Engineer: What is the target?

Analyst: It is a LytR/AlgR family response regulator transcription factor from Paeniclostridium, possibly just one domain of it.

Engineer: The target sequence is MLKIAICEDEQSQRELVKNYINRSLLNKNYEIFEFKSGEELIANYPQKLDILFLDIQMEEINGMDTARTIRTFDNNVEIIFITGIWDYVQEGYEVRAYRYIIKPIGFDNFDSQLNLCIREIENKKKA

The starting minibinder, 63 residues long, is LLKNIKNPVYLEAFFIGGGMYMIVQDEDGNYWYHSPSEKEPRKVSKEEFERLKKEVEDLALAQ

Modelled complex:
């Protein structure tokens, strides 16, 4: 069962990503965790998290600082940035992100990238 | 790195093998590609953009 987190301070954007996950993974076993801030995510970090959809434009700590903090204790979660700013794209490499995607994202591309990510996770479990 | 690219309307970055690949469409309709072997993104045709997007996705799957 996949454990998927969404960390985004804007409710409409969280609902969009949740809708895309539900449509992409129809008839599959998954669990979605939603967080409004990087601080909330870190404080309530799910065990054995597989995929994190993470926005950068969040107040207090931004999503890139959130990712840096996560990497101090979880080197395995696949981080997919979905964000309105592109200035941090090179830092995505530093935190070993899986993808960096500029908003808005359409369903077809979301579906493609999520399925590629799931295959990566499945391949790692077989190794 | 992105100074020549005006406000992307589509951007994906792929982090493969310790390097970054990037495919971009900007607000003026220009298409751009970046690979780890290049210092700066380069402008490409729409046809080349579509081909490169598939190549990078295939490279990501070859893990």
């Amino acid at each position: 069962m996949l454990k998927i987190a969404i960390c985004e301070d804007e409710q409409s954007q969280r609902e969009l990503v949740k809708n895309y996950i539900n449509r992409s993974l129809l008839n599959k076993n998954y669990e979605i965790f939603e967080f409004k801030s990087g601080e909330e995510l870190i404080a309530n970090y799910p065990q054995k998290l597989d995929i994190l959809f993470l926005d950068i434009q969040m107040e207090e700590i931004n999503g890139m600082d959130t990712a840096r903090t996560i990497r101090t204790f979880d080197n395995n979660v696949e981080i997919i940035f979905i964000t309105g700013i592109w200035d941090y794209v090179q830092e995505g490499y530093e935190v070993r992100a899986y993808r960096y995607i500029i908003k808005p994202i359409g369903f077809d591309n979301f579906d493609s990238q999520l399925n590629l990510c799931i295959r990566e996770i499945e391949n790692k479990k077989k190794a | 790195l992105l100074k020549n690219i005006k406000n992307p309307v589509y951007l994906e970055a792929f982090f493969i093998g310790g390097g970054m690949y990037m495919i971009v469409q900007d607000e003026d309709g220009n298409y751009w590609y970046h690979s780890p072997s290049e210092k700066e993104p380069r402008k490409v045709s729409k046809e080349e953009f579509e081909r490169l997007k598939k190549e990078v996705e295939d490279l990501a799957l070859a893990q």

Where does it sit?

Analyst: Its first strand pairs with the target strand running from R99 to I102. Target residues W86 to Y93 lie on one side, and the helix bearing N109 to E120 on the other. All structures and outcomes here are computed, with each substitution judged by how a model rates the interface rather than by measurement.

Engineer: What does L1F do? The binder's L1, in a loop, rests against the target's Q90.

Analyst: Predicted affinity is about the same. F1 also rests on Q90, so the ring seems to add little. The starting design remains the current lead.

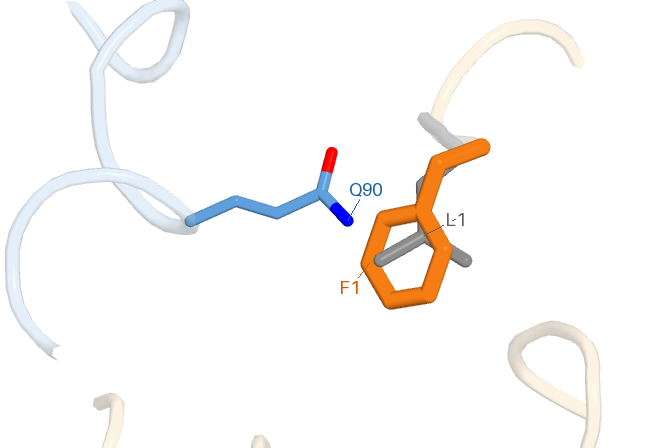
L1F beside target Q90, with the old side chain gray, the new one orange and target residues blue. Each close-up shows one of several predicted models, with close polar atoms joined by dashes; some don't hold up in repeat predictions, and the text doesn't count them.

Engineer: And E12D? On the binder's first strand, E12 packs against target I101 and Q113 and hydrogen-bonds to N109.

Analyst: It is predicted to bind worse and is dropped. D12 keeps the hydrogen bond but loses the packing, probably because it is a carbon shorter. Elsewhere, binder Y10 meets N109, and binder G18 loses its backbone bond to Y93.

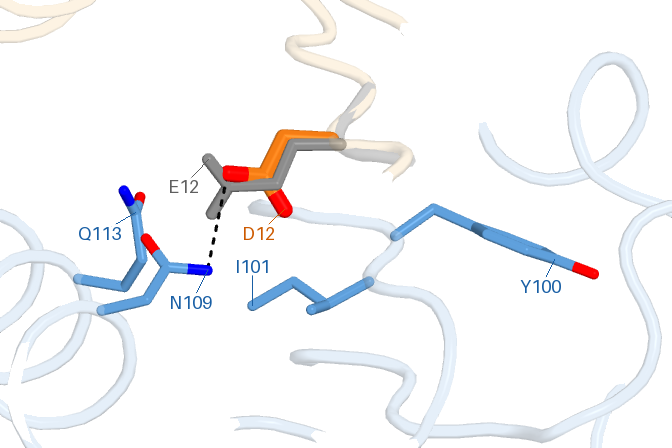
E12D with target Y100, I101, N109 and Q113.

Engineer: What about L2V with I23F? The binder's L2 leans on target W86, while I23, on the second strand, has no lasting target contact.

Analyst: Predicted affinity is higher, making this the current lead. V2 still meets W86, and F23 stays off the target. Binder K53 gains a hydrogen bond to N109, so the benefit may be indirect, and neither substitution can be credited alone.

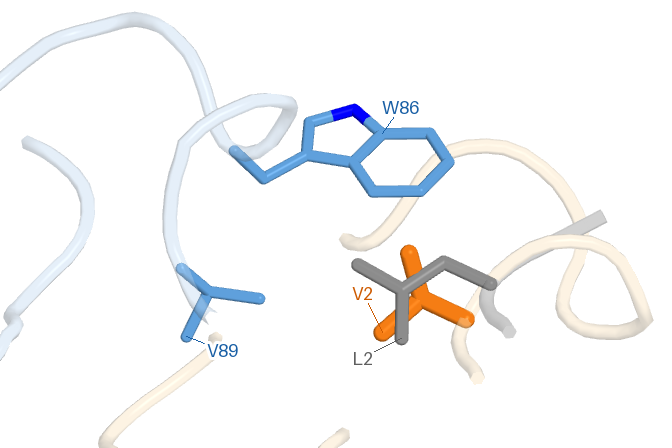
L2V with target W86 and V89.

Engineer: How do A13L and A60K fare? The binder's A13 pairs backbone to backbone with target Y100, and its helix residue A60 grazes R99 and E120.

Analyst: This design is far less likely to bind, by the model, which finds no reliable placement for it. Leucine might crowd the paired strands, or lysine might be repelled by R99. Neither is kept.

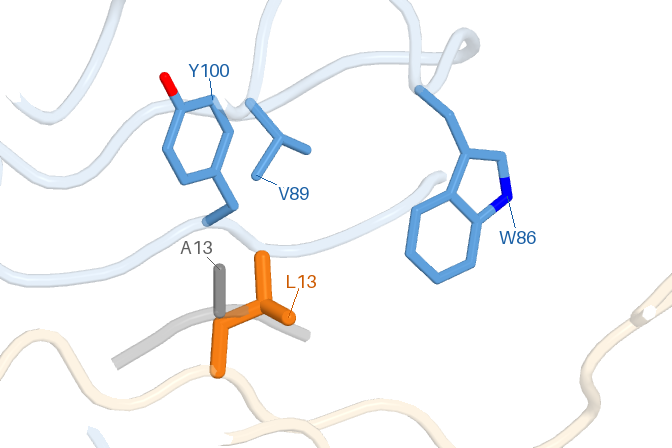
A13L with target W86, V89 and Y100.

Engineer: And F14M with A60S? The binder's F14 lies against target R99 and Q113, and A60 only skims R99 and E120.

Analyst: The pair is predicted to bind far better and becomes the current lead. M14 keeps the R99 contact, while S60 hydrogen-bonds to R99 and E120. A small hydroxyl plausibly suits these charged neighbors, though the flexible methionine may contribute too.

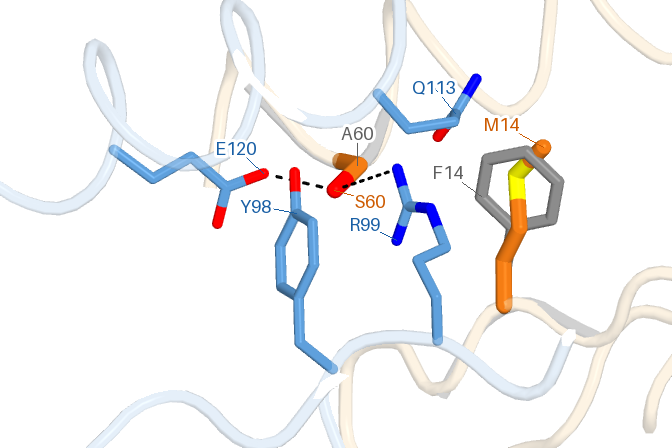
F14M and A60S with target Y98, R99, Q113 and E120.

Engineer: What of Y10A and G18F? The binder's Y10 brushes target N109, and G18, in a loop, brushes Y93.

Analyst: Predicted affinity hardly moves, so the current lead stands. F18 packs against Y93 and makes a backbone hydrogen bond to it, A10 grazes W86, and binder L11 meets V89. These contacts may matter little, or the substitutions may offset each other.

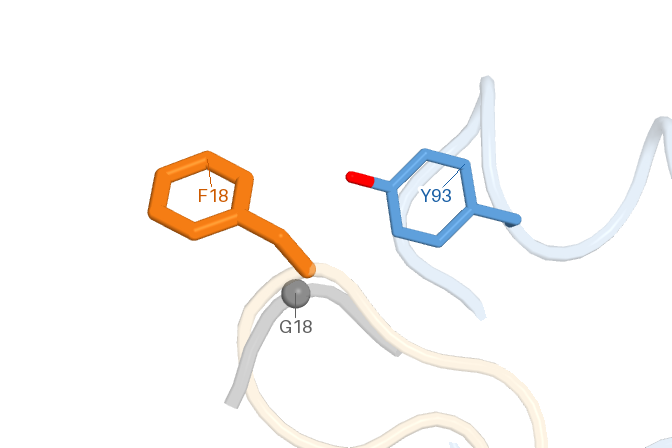
G18F beside target Y93.

Engineer: How about V2A with F15L? The binder's V2 touches target W86, and F15 nestles among G92, Y93, A97, R99 and Y100.

Analyst: Predicted affinity is far lower, with no trustworthy binding arrangement, and both are discarded. Leucine probably fills that pocket less well than a flat ring, though trimming V2 could also cost something.

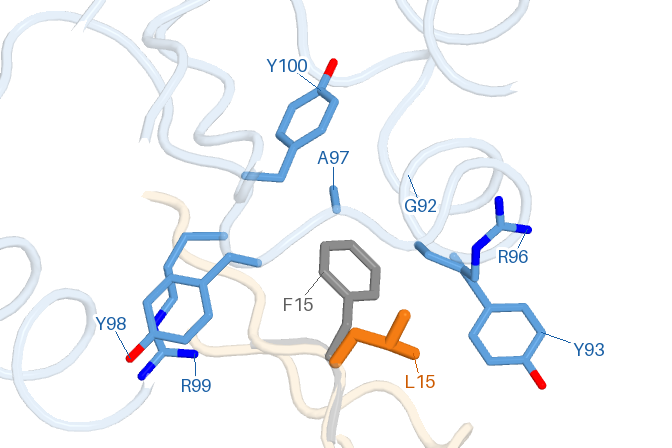
F15L laid onto the earlier design's pose, with target G92, Y93, A97, R99 and Y100.

Engineer: And L11E with E12N? The binder's L11 contacts target W86 and I102 and pairs with the I102 backbone. E12 touches I101, Q113 and N109.

Analyst: This design is predicted to bind far worse and is set aside. The model cannot place it with any certainty. Glutamate would bring charge to a hydrophobic patch, and asparagine shortens position 12, so either could be responsible.

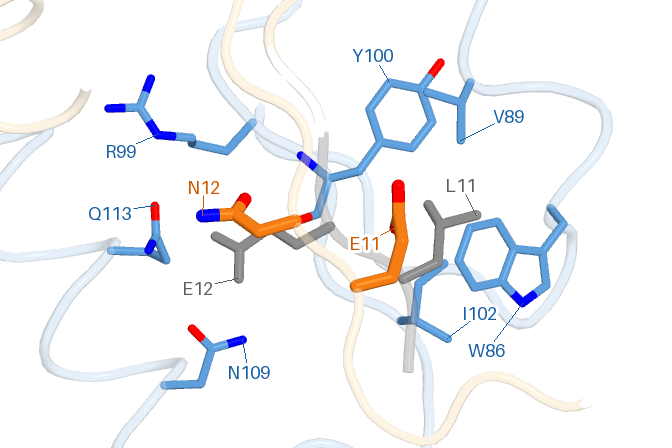
L11E and E12N with target W86, V89, I102, N109 and Q113.

Engineer: What does N30T do? N30, on the binder's third strand, makes no persistent target contact.

Analyst: It is more likely to bind, by the model, and becomes the current lead. T30 is also away from the target, but binder F15 gains a backbone hydrogen bond with Y98. Threonine favors strands and may steady the sheet, though the contacts do not establish that.

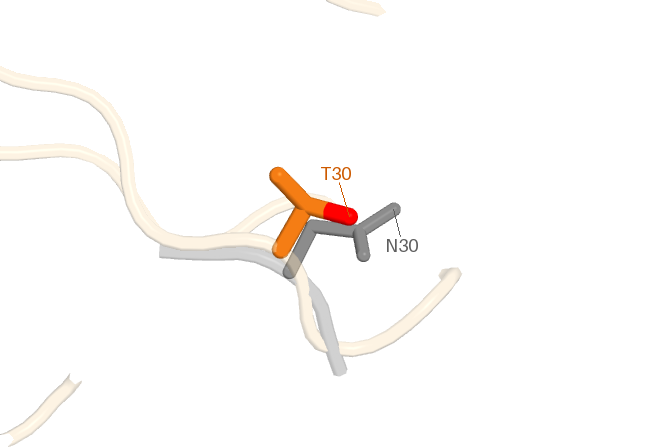
N30T, with no target residue close enough to be drawn.

Engineer: What about Y10L with E12P? The binder's Y10 lightly touches target N109, while E12 bonds to N109 and lies against I101 and Q113.

Analyst: Predicted affinity is far lower, no dependable complex emerges, and the current lead stays. Proline is the likelier cause, since it distorts strands and removes the glutamate, but Y10L is not tested alone.

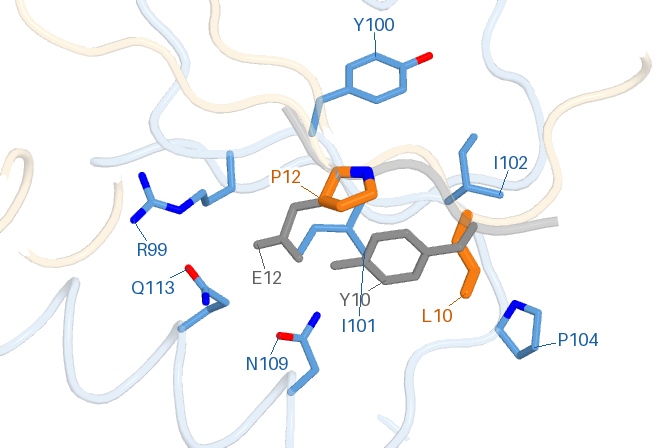
E12P and Y10L laid onto the earlier design's pose, with target I101, I102, N109 and Q113.

Engineer: And I5V with M22L? The binder's loop residue I5 has no regular target contact, and M22, on the second strand, rests on target V89.

Analyst: The design is predicted to bind about equally well and is not adopted. V5 remains clear of the target, and L22 only grazes V89, suggesting some tolerance at this edge.

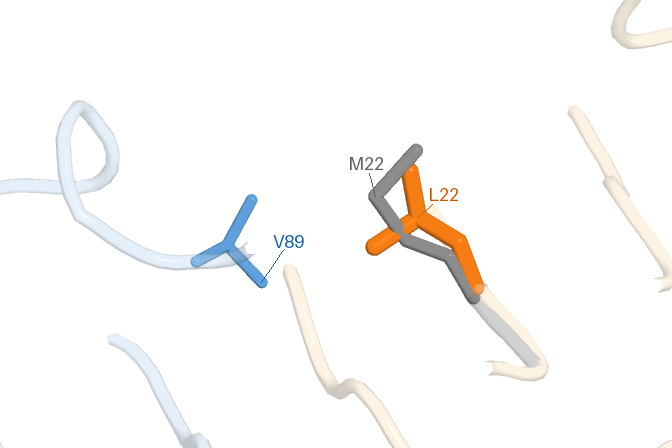
M22L beside target V89.

Engineer: How do F15Y and E57A fare? The binder's F15 fills its pocket and pairs with the target's Y98 backbone. E57, on the binder's helix, hydrogen-bonds to Q113 and lies against L116.

Analyst: They are predicted to bind far worse, so neither is kept. Y15 stays in the pocket and bonds to the V89 backbone, but the Y98 pairing goes. A57 only skims R99 and L116. Binder E12 picks up a bond to Q113, while K53 loses its bond to N109. The added hydroxyl may shift the strand, and losing E57 may loosen the helix.

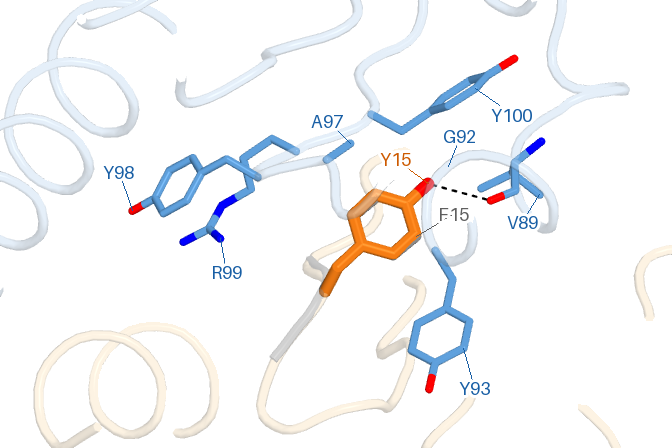
F15Y with target V89, G92, Y93, A97, Y98, R99 and Y100.

Engineer: What of E12Y with F15V? The binder's E12 spans target I101, N109 and Q113, and F15 occupies the pocket between Y93 and Y100.

Analyst: The model rates this design far less likely to bind and settles on no convincing position for it, so the current lead holds. Valine would probably underfill the pocket, and tyrosine may fit poorly in the glutamate's place.

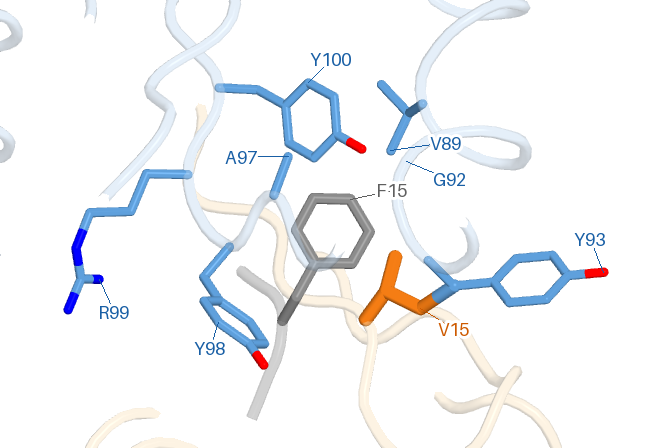
F15V with target G92, Y93, A97, R99 and Y100.

Engineer: And K53A? K53, on the binder's helix, hydrogen-bonds to target N109.

Analyst: Predicted affinity is far lower, and the lysine stays. A53 no longer holds onto the target, and the binder also loses contacts from F15 to the Y98 backbone, M20 to Q90 and E57 to Q113. New bonds from E12 to Q113 and S60 to R99 do not compensate. The long lysine seems to help position the whole binder.

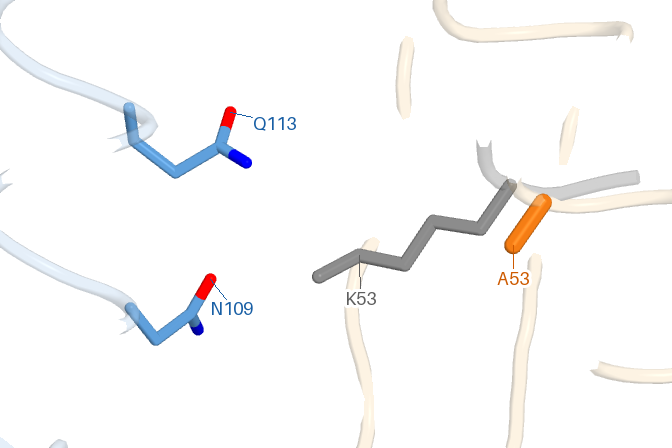
K53A with target N109 and Q113.

Engineer: What about F15Y with L61R? The binder's F15 sits in its pocket, paired with target Y98, and its helix residue L61 leans on R119.

Analyst: This is predicted to bind far worse and is not carried forward. Y15 again bonds to the V89 backbone and gives up the Y98 pairing. R61 leaves the target, perhaps repelled by R119. Binder S60 loses its bond to E120, although E12 gains a salt bridge with R99. Both F15Y designs fare poorly, which casts suspicion on tyrosine without isolating it.

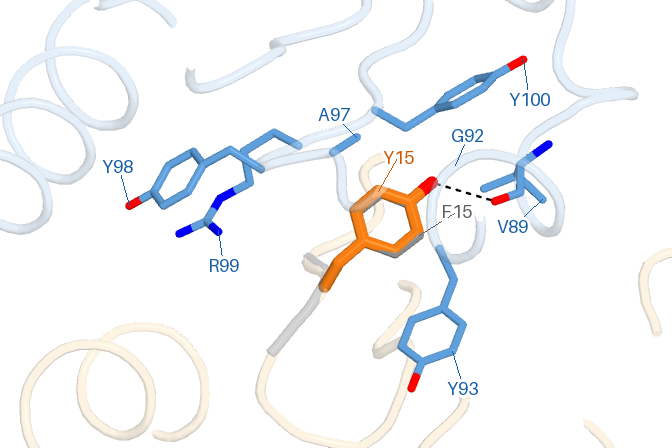
F15Y with target V89, G92, Y93, A97, Y98, R99 and Y100.

Engineer: And E12V with L61F? The binder's E12 contacts target I101, N109 and Q113, and L61 contacts R119.

Analyst: Predicted affinity is lower, leaving the current lead in place. V12 keeps only I101. F61 spreads over L116, R119 and E120, and binder Y10 meets N109, but hydrogen bonds from F15 to Y98, K53 to N109 and S60 to E120 disappear. The extra packing apparently cannot replace them.

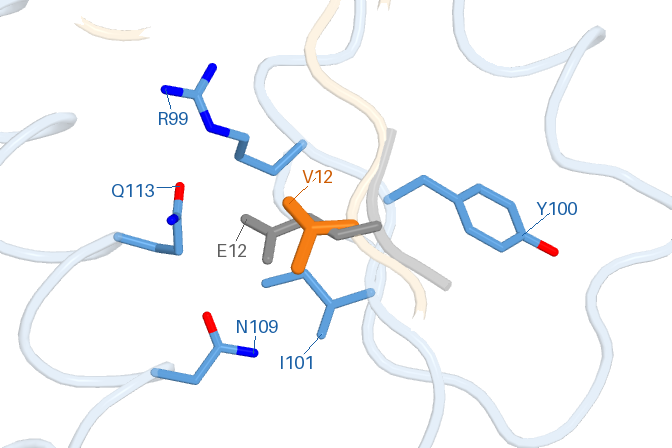
E12V with target R99, Y100, I101, N109 and Q113.

Engineer: Which design is best overall?

Analyst: The one carrying L2V, F14M, I23F, N30T and A60S. It is predicted to bind far better than the start, with a confidently modelled interface.

Its sequence is LVKNIKNPVYLEAMFIGGGMYMFVQDEDGTYWYHSPSEKEPRKVSKEEFERLKKEVEDLSLAQ

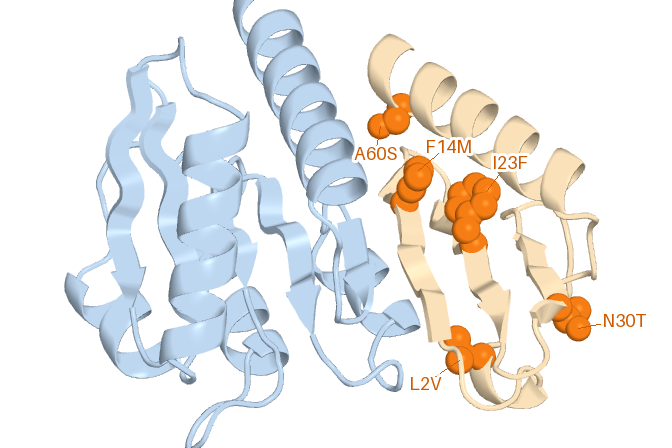
The whole final complex, with the target pale blue, the binder pale orange and side chains that differ from the start as orange spheres.

Engineer: So what does this target want from a binder?

Analyst: The predictions favor a strand whose backbone at binder positions 11, 13 and 15 pairs with target I102, Y100 and Y98. Along it, they favor hydrophobic L11, a glutamate at 12 long enough to pack and hydrogen-bond, small A13, and phenylalanine at 15 for the pocket between Y93 and Y100. On the binder's helix, they favor long, polar K53 and E57 facing N109 and Q113. Methionine at 14 and serine at 60 are favored as a pair, and threonine at 30 seems to help from a distance.

They argue against shortening E12 or removing K53's side chain. With less certainty, since these substitutions come in pairs, they disfavor replacing F15, putting charge at 11, proline at 12 or bulk at 13, and adding positive charge at 60 or 61. Extra aromatic contact at the edges brings no clear predicted gain.